A tryptophan on one of the target's helices sits amid the site considered here, with other aromatic side chains nearby and a strand edge running alongside. The target is a MaoC family dehydratase N-terminal domain-containing protein from Halieaceae, and the binder is a 70-residue minibinder. All structures and effects on binding described here are computed, not measured.

Target sequence: MSRYWSDLQPGETFATGQLTLDREAILDFAAEFDPQPYHLDNAAAEDSIFGGLCASGWQVTALMMRLLTDTLHQQGVPVMGIDSVPSLRWKAPVFVDDTLQGKVTIRGGENNSRQAGCGRTHMDITVHNQDGRPVIELNAVLLVAHGEHSDAA

Starting binder: MNLTDEQAREVLREYFAEFNESTGPPGLAGDSVSFDAADEDDRAVLEAFMHLAYPDDPEKLELYLKLVRR

Predicted starting complex, target first:
């Protein structure tokens, strides 16, 4: 069943699926997109402020976006667009074989938006590693349908 | 869709390089980054990120690209 704009209440939370990030994935991303020594070489990474081979923050950003988007789809939230990302913050390194999972929180919203038939929904995602440590956080404003004239409202 | 997969990857390679040069690597400064989908440059970066999120699922990619084009 779809969860339209009015069906999302402040304080609601959804757990995302999990992703485990292995060495090959970290090296492949870094080689193409962010070729820093601390993402590519163990010795350089150990000598860095990160303390070990870790994923590019940009790779972690893409994984967080996948976790968020898949979860909203699975919950039946009809996202019709994005208004903005007021804040994206990296909190901690993601090391080889870390397992990531997010928690999405609905913060509220406004009934109107720049798109007809949609309200704005403010939601956050915090992604944690297997130890419960936050690694990346996002505040998003998404455009969510009011319902295709759903009389169930 | 305005960007092919290769075009999206090129946009991101350049964006990440410029970010590292001007701001430093993600996570070191503790600062937040923001995007506004009304800004054409921000929207292009957001669209490009969807290509990284769904590299092997073109149906999901197309569905979710509508999110960043609006």
């Amino acid at each position: 069943m779809s969860r339209y704009w009015s069906d999302l209440q402040p304080g609601e939370t959804f757990a995302t699926g999990q992703l485990t990030l292995d060495r090959e994935a970290i090296l492949d991303f870094a080689a193409e997109f962010d070729p820093q020594p601390y993402h590519l070489d163990n010795a350089a990474a150990e000598d860095s402020i990160f303390g070990g081979l870790c994923a590019s923050g940009w790779q972690v950003t893409a994984l967080m976006m996948r976790l968020l988007t898949d979860t909203l789809h699975q919950q039946g939230v009809p996202v019709m667009g994005i208004d903005s990302v007021p804040s994206l913050r990296w909190k901690a390194p993601v090391f080889v074989d870390d397992t990531l999972q997010g928690k999405v929180t609905i913060r509220g919203g406004e009934n109107n938006s720049r798109q007809a038939g949609c309200g704005r929904t403010h939601m956050d995602i915090t992604v944690h590693n297997q130890d419960g440590r936050p690694v990346i956080e996002l505040n998003a404003v998404l455009l969510v349908a009011h319902g295709e004239h759903s009389d169930a409202a | 869709m305005n960007l092919t997969d290769e075009q999206a990857r090129e946009v991101l390679r350049e964006y990440f390089a410029e970010f590292n040069e001007s701001t430093g690597p993600p996570g070191l400064a503790g600062d937040s980054v923001s995007f506004d989908a009304a800004d054409e440059d921000d929207r292009a970066v957001l669209e490009a990120f969807m290509h990284l999120a769904y590299p092997d699922d073109p149906e999901k990619l197309e569905l979710y690209l509508k999110l960043v084009r609006r």

The tryptophan is target W58. The binder's first two helices cover it and target F33 and M65, its short strand pairs with target V85 and L88, and its third helix reaches target I82. Each step makes replacements in the working design, the best binder so far.

Step 1. Binder L12, in the first helix, rests on target F33, and M50, in the second, rests on target M65. Is the L12I, M50N variant predicted to bind more strongly?

Result: No, it appears to bind more weakly. I12 still meets F33, but N50 has no steady partner. A polar amide probably suits the greasy M65 poorly, though the replacements are not tested separately.

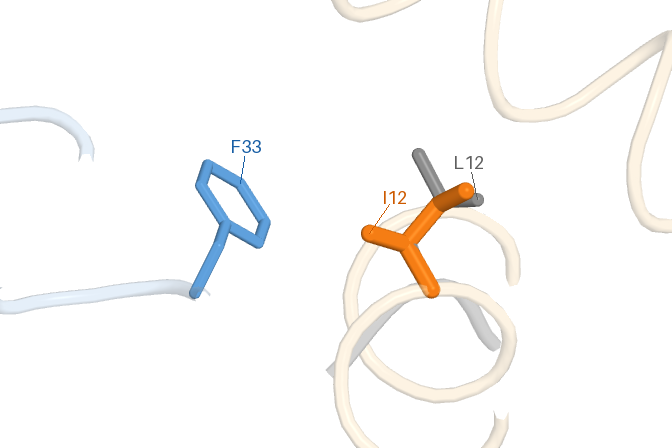
L12I beside target F33, with the old side chain gray, the new one orange and target residues blue. The close-ups each come from a single predicted structure, whose polar contacts are dashed; some don't hold up in repeat predictions, and the text doesn't count them.

Step 2. Binder S34, on the strand, touches target P86, while F49, in the second helix, lies against target W58, T61, A62 and M65. How does the S34R, F49W variant compare with the working design?

Result: It is predicted to bind more weakly. R34 keeps P86, but W49 loses W58 and A62, and binder A53 and Y54 stop packing on target R66. The larger ring may fit badly and disturb its neighbours, although S34R could contribute.

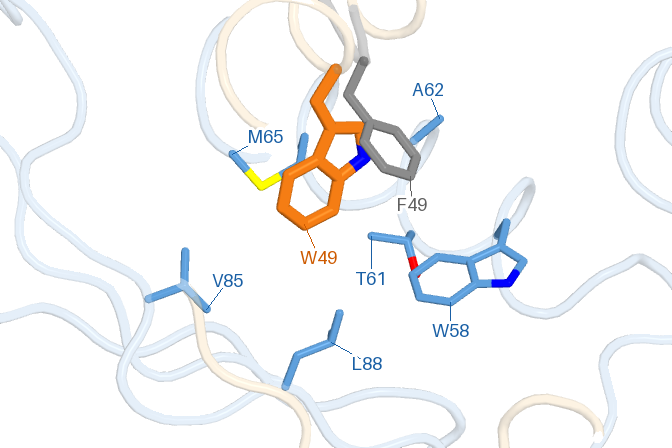
F49W with target W58, T61, A62, M65, V85 and L88.

Step 3. How would you describe the impact of F49Y alone, which adds a hydroxyl to the binder ring lying against target W58, T61, A62 and M65?

Result: Negative, by the prediction. Y49 makes a hydrogen bond to the W58 backbone but loses M65. The new bond probably does not repay the cost of putting a polar group in a largely nonpolar recess.

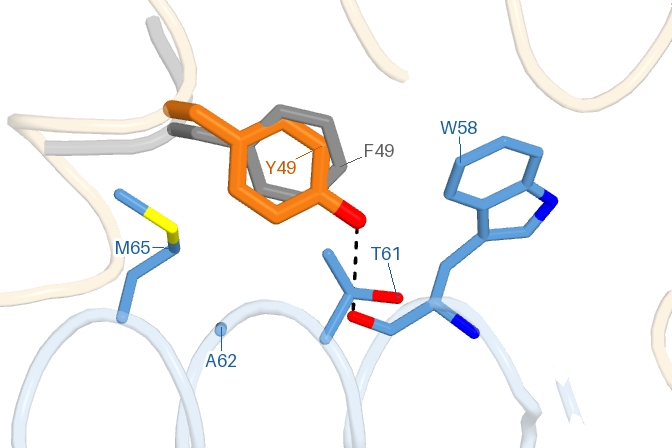
F49Y with target W58, T61, A62 and M65.

Step 4. Binder G27, in a loop, only grazes target W90, and F49 occupies the recess beside target W58. Do G27S and F49L bring about stronger binding?

Result: Yes, stronger binding is predicted, and both enter the working design. S27 still just brushes W90, and L49 keeps only M65. Elsewhere, binder F19 and L28 gain target W90, and L28 also reaches K91. The benefit may come from a resettled loop, but neither replacement can be credited alone.

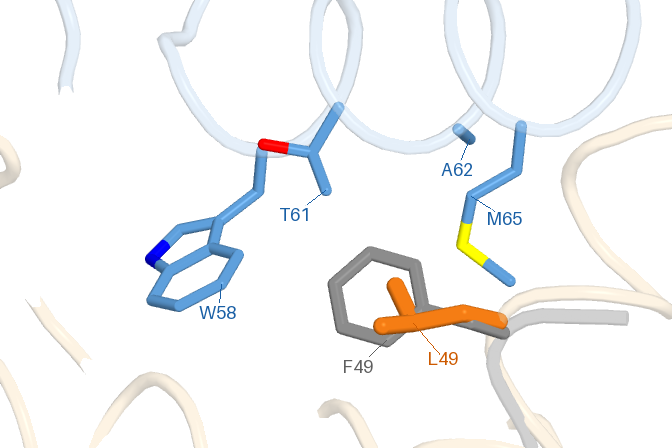
F49L with target W58, T61, A62 and M65.

Step 5. Binder A37, just past the strand, touches target D83 and shares a backbone hydrogen bond with it. What does A37L do to affinity?

Result: It leaves predicted affinity about unchanged and is not kept. L37 preserves the bond and adds target I82, while binder L28 loses target W90, K91 and A92. Gains and losses may cancel.

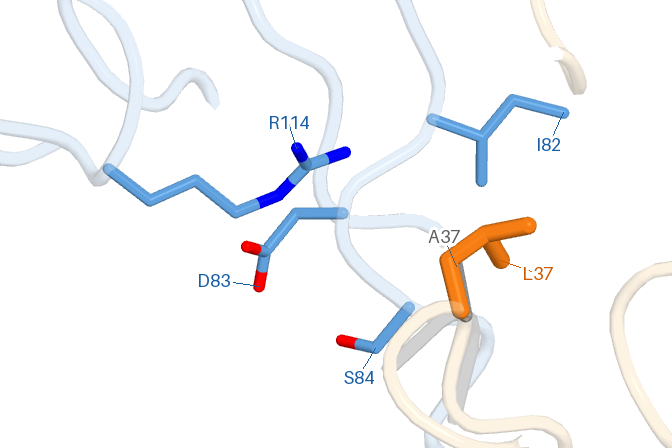
A37L with target I82, D83, S84 and R114.

Step 6. Binder F16, in the first helix, lies against target F33 and W58. Is the F16Y variant predicted to bind more strongly?

Result: No, it appears weaker. Y16 keeps both partners and adds target F29, but binder F19 loses target W90 and L28 loses K91. The hydroxyl finds no hydrogen bond with the target, a likely cost among aromatic rings.

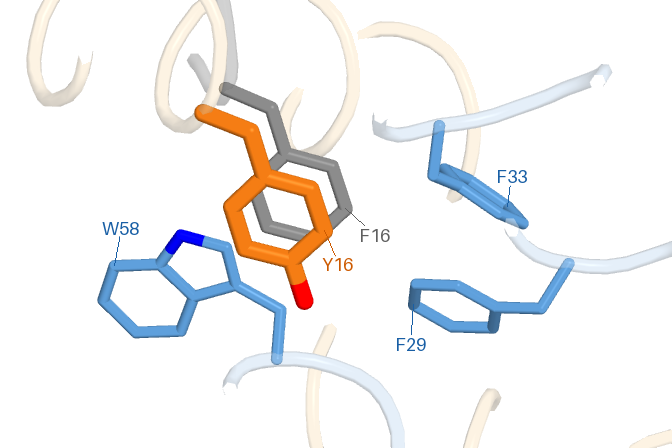
F16Y with target F29, F33 and W58.

Step 7. Binder L12 touches target F33, and L49 and M50 both touch target M65. How does the L12A, L49F, M50F variant compare with the working design?

Result: It is predicted to bind more tightly, and all three are carried forward. A12 still reaches F33, the restored F49 regains W58, T61 and A62, and binder F50 spans target M65, T69 and I82. Broader nonpolar coverage is a plausible reason, though each replacement's share is unknown.

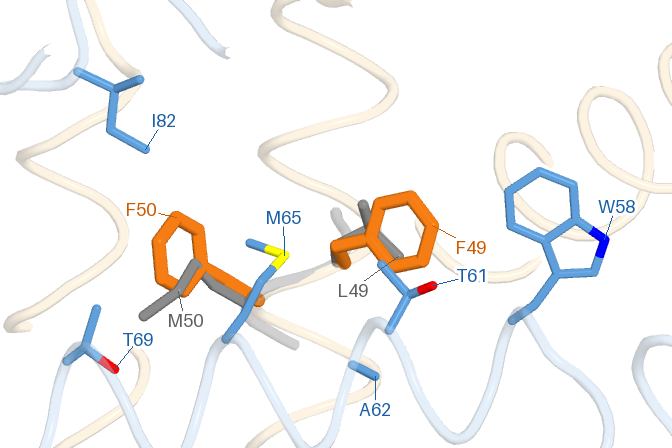
L49F and M50F with target W58, T61, A62, M65, T69 and I82.

Step 8. Binder L28, in the loop before the strand, now lies along target W90, K91, A92 and P93. How would you describe the impact of L28E?

Result: Positive in the prediction, so E28 joins the working design. It touches only K91. A negative charge near that lysine may help, and glutamate tolerates water better than leucine, but no salt bridge appears and the contacts alone do not explain the gain.

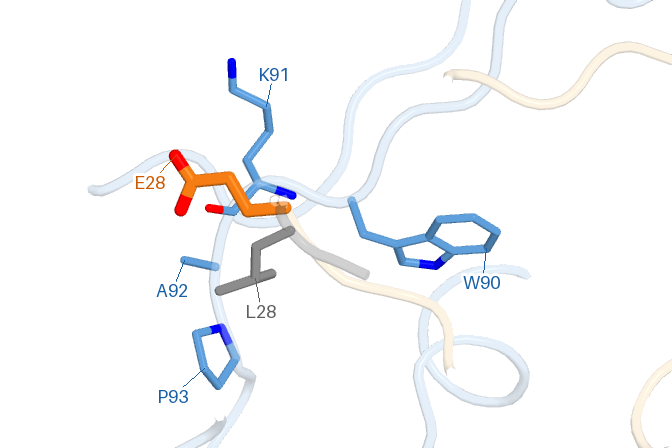
L28E with target W90, K91, A92 and P93.

Step 9. Binder R9 forms a salt bridge with target E32 and touches F33. Binder D31 skims target R89, and V33 pairs with the backbone of target L88 while touching W90. Do R9Q, D31G and V33L bring about stronger binding?

Result: No, predicted binding weakens. Q9 keeps F33 but loses the salt bridge, G31 makes only glancing contact, and L33 keeps its partners and adds W58. The lost charge pair or a floppier loop could be responsible.

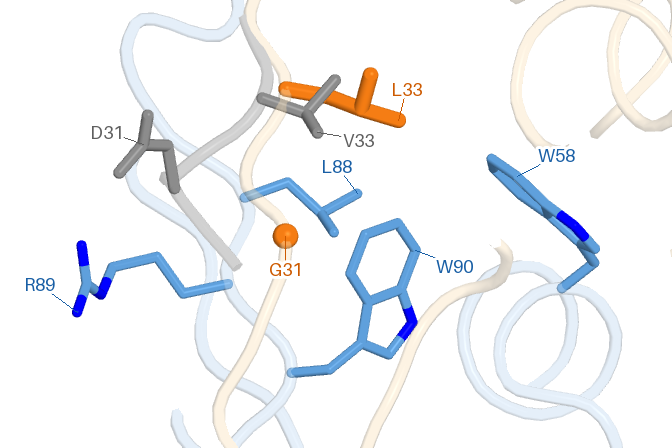
V33L and D31G with target W58, L88, R89 and W90.

Step 10. Binder S32 touches target S87 and R89, and K60 forms a salt bridge with target D70. Binder L67, in the third helix, nestles against target V79 through I82 and A153, with a backbone hydrogen bond to I82. What do S32Y, K60R and L67N do to affinity?

Result: They lower predicted affinity sharply. Y32 and R60 keep the old contacts, but N67 loses the backbone bond and only skims V79, M80 and G81. Losing the leucine's fit is the likeliest cause.

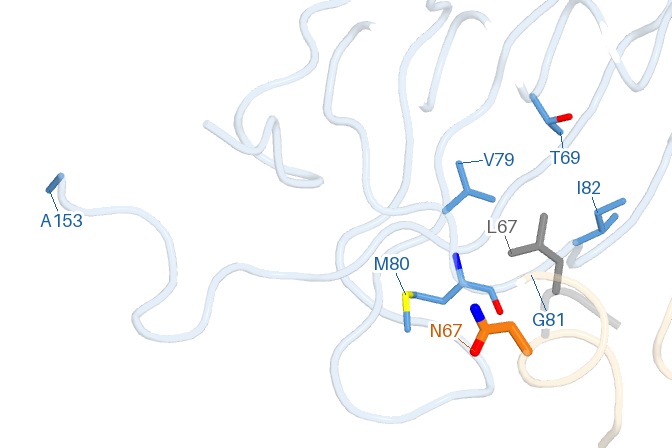
L67N with target T69, V79, M80, G81, I82 and A153.

Step 11. Binder R13 lies on target E32 and F33, forming a salt bridge with E32, and F49 fills the recess by target W58. Is the R13W, F49D variant predicted to bind more strongly?

Result: No, it appears far weaker. The binder cannot be placed reliably, so new contacts are unknown. Removing a charge pair and putting a carboxylate in a nonpolar recess could both be costly.

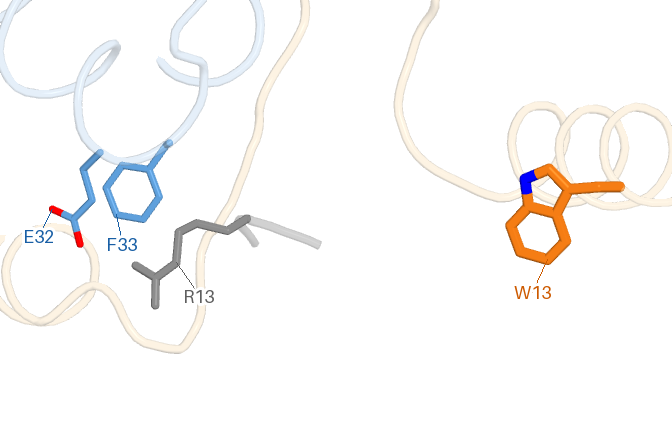
R13W by target E32 and F33, with the variant laid onto the earlier design's pose.

Step 12. Binder F50 covers target M65, T69 and I82, and L63, in the third helix, touches target A153. How does the F50I, L63F variant compare with the working design?

Result: It is predicted to bind about as well, and is not kept. I50 hardly reaches M65, while F63 moves onto target H73. One change may offset the other, or the ring at binder position 50 may be dispensable.

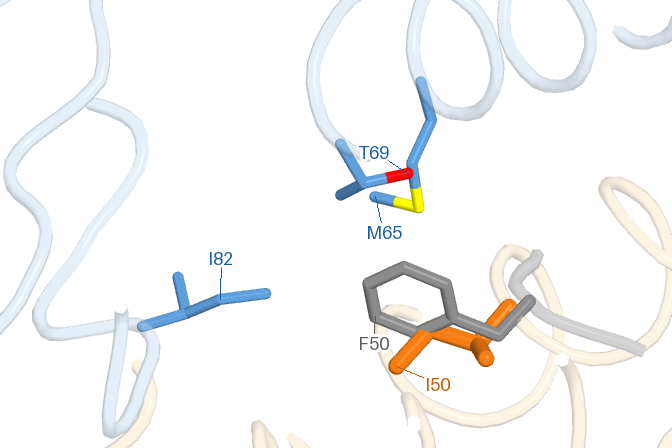
F50I with target M65, T69 and I82.

Step 13. Binder P26, in a loop, sits on target G57, W58 and W90. Binder S32 touches target S87 and R89, and L67 holds the target stretch from V79 to I82. How would you describe the impact of P26W, S32W and L67S?

Result: Strongly negative, by the prediction. W26 leaves G57 and W58 for target F50, K91 and A92, keeping W90. W32 retains its partners, but S67 has no lasting contact. Losing the leucine probably matters, as may losing the rigid proline.

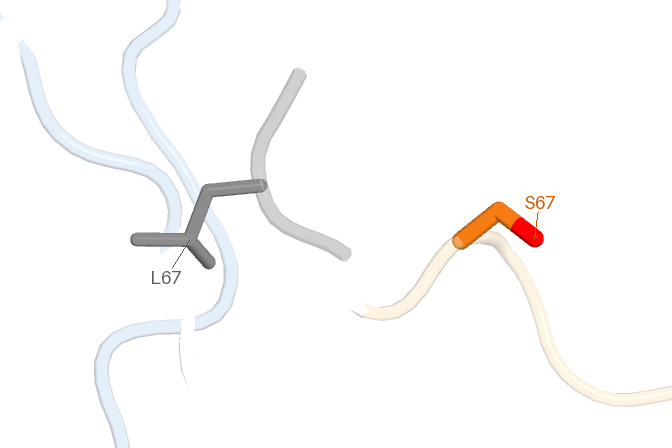
L67S, with the old binder laid onto the new pose and no target residue close enough to draw.

Step 14. Binder E28 touches target K91, and F49 lies against target W58, T61, A62 and M65. Do E28L and F49E bring about stronger binding?

Result: No, predicted binding weakens greatly, and no dependable pose emerges. Returning to L28 undoes an earlier gain, but designs with that leucine still had a defined interface. The charge at position 49 is therefore the main suspect.

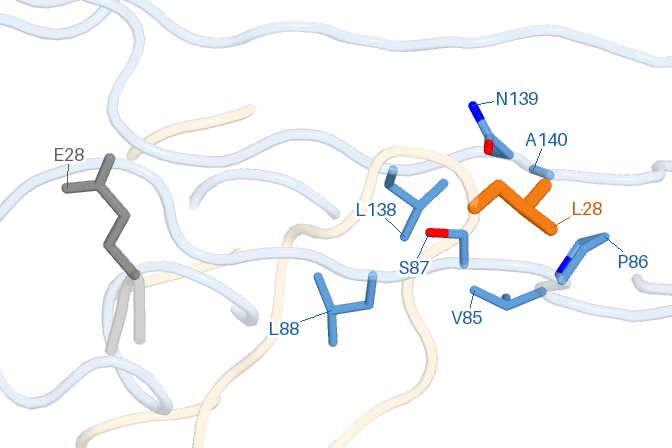
E28L, with the variant laid onto the earlier design's pose and target V85 to L88 and L138 to A140 drawn.

Step 15. Binder F16 touches target F33 and W58, and L52, in the second helix, touches target F29 and F33. What do F16Y and L52I do to affinity?

Result: They lower it in the prediction. Y16 again adds F29, and I52 keeps its partners, but binder F49 slips off target T61 and A62, and binder R70 nears the like-charged target R114. Since F16Y also loses on its own, L52I need not be to blame.

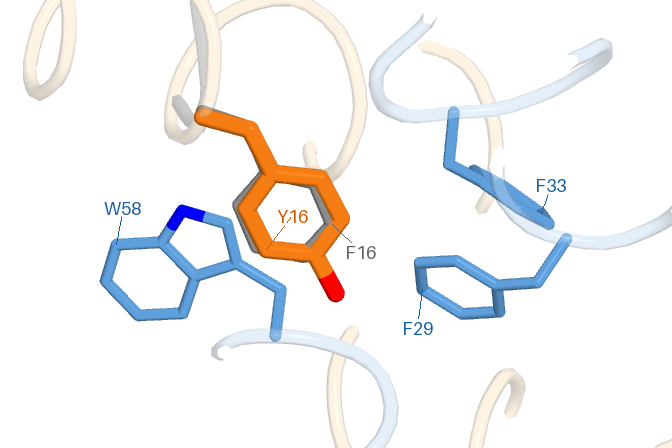
F16Y with target F29, F33 and W58.

Step 16. Binder P25, in a loop, touches target Y38 and F50, and L52 touches target F29 and F33. Binder L67 rests along target V79 to I82 and A153. Is the P25Q, L52F, L67I variant predicted to bind more strongly?

Result: No, it appears far weaker. Q25 has no stable contact, while F52 keeps both partners. I67 holds V79, M80 and G81 but loses A153 and I82, including the backbone bond. Shape may matter here as well as hydrophobicity, though the lost proline is another candidate.

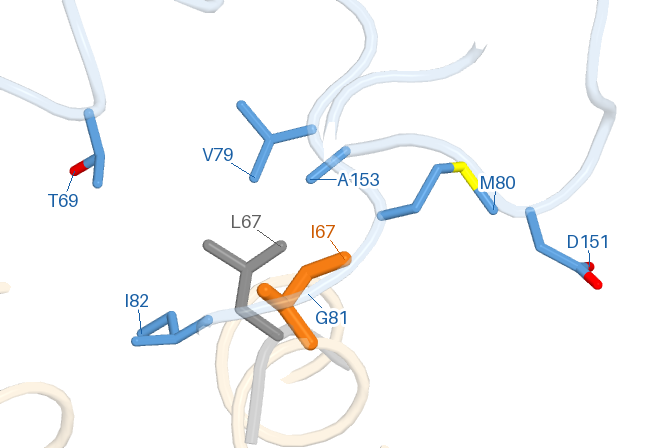
L67I with target T69, V79, M80, G81, I82, D151 and A153.

The best design is the one from step 8, carrying L12A, G27S, L28E and M50F. It is predicted to bind far better than the start, with a confidently modelled interface.

Final binder: MNLTDEQAREVAREYFAEFNESTGPPSEAGDSVSFDAADEDDRAVLEAFFHLAYPDDPEKLELYLKLVRR

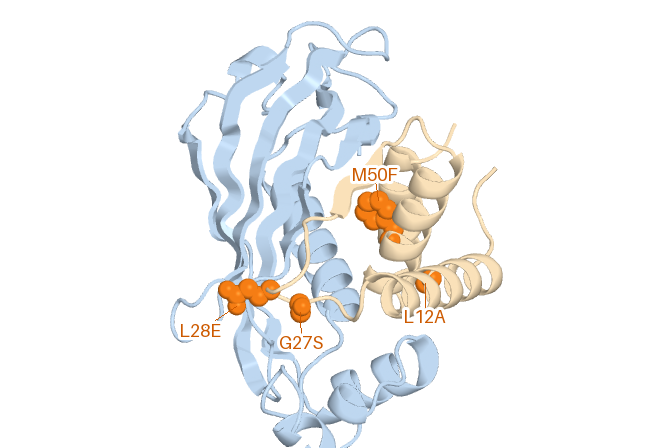
The whole final complex, with the target pale blue, the binder pale orange and side chains that differ from the start as orange spheres.

The predictions favor nonpolar side chains over target F33, W58 and M65, with phenylalanine preferred to tyrosine at binder positions 16 and 49. Leucine also appears workable at 49, whereas the tryptophan variant fares worse and acidic variants far worse. Position 50 seems to suit a hydrophobic residue, and position 12 can be as small as alanine.

They also favor keeping the backbone pairing of binder V33, F35, A37 and L67 with target L88, V85, D83 and I82. Every variant lacking L67 fares far worse, as do those lacking P25 or P26, though always alongside other replacements. Around this core, the favored design places binder R9 and R13 by target E32, K60 by target D70, and E28 by target K91. The predictions argue against putting polar groups into the nonpolar patches, and against assuming that a larger side chain or an extra contact will help.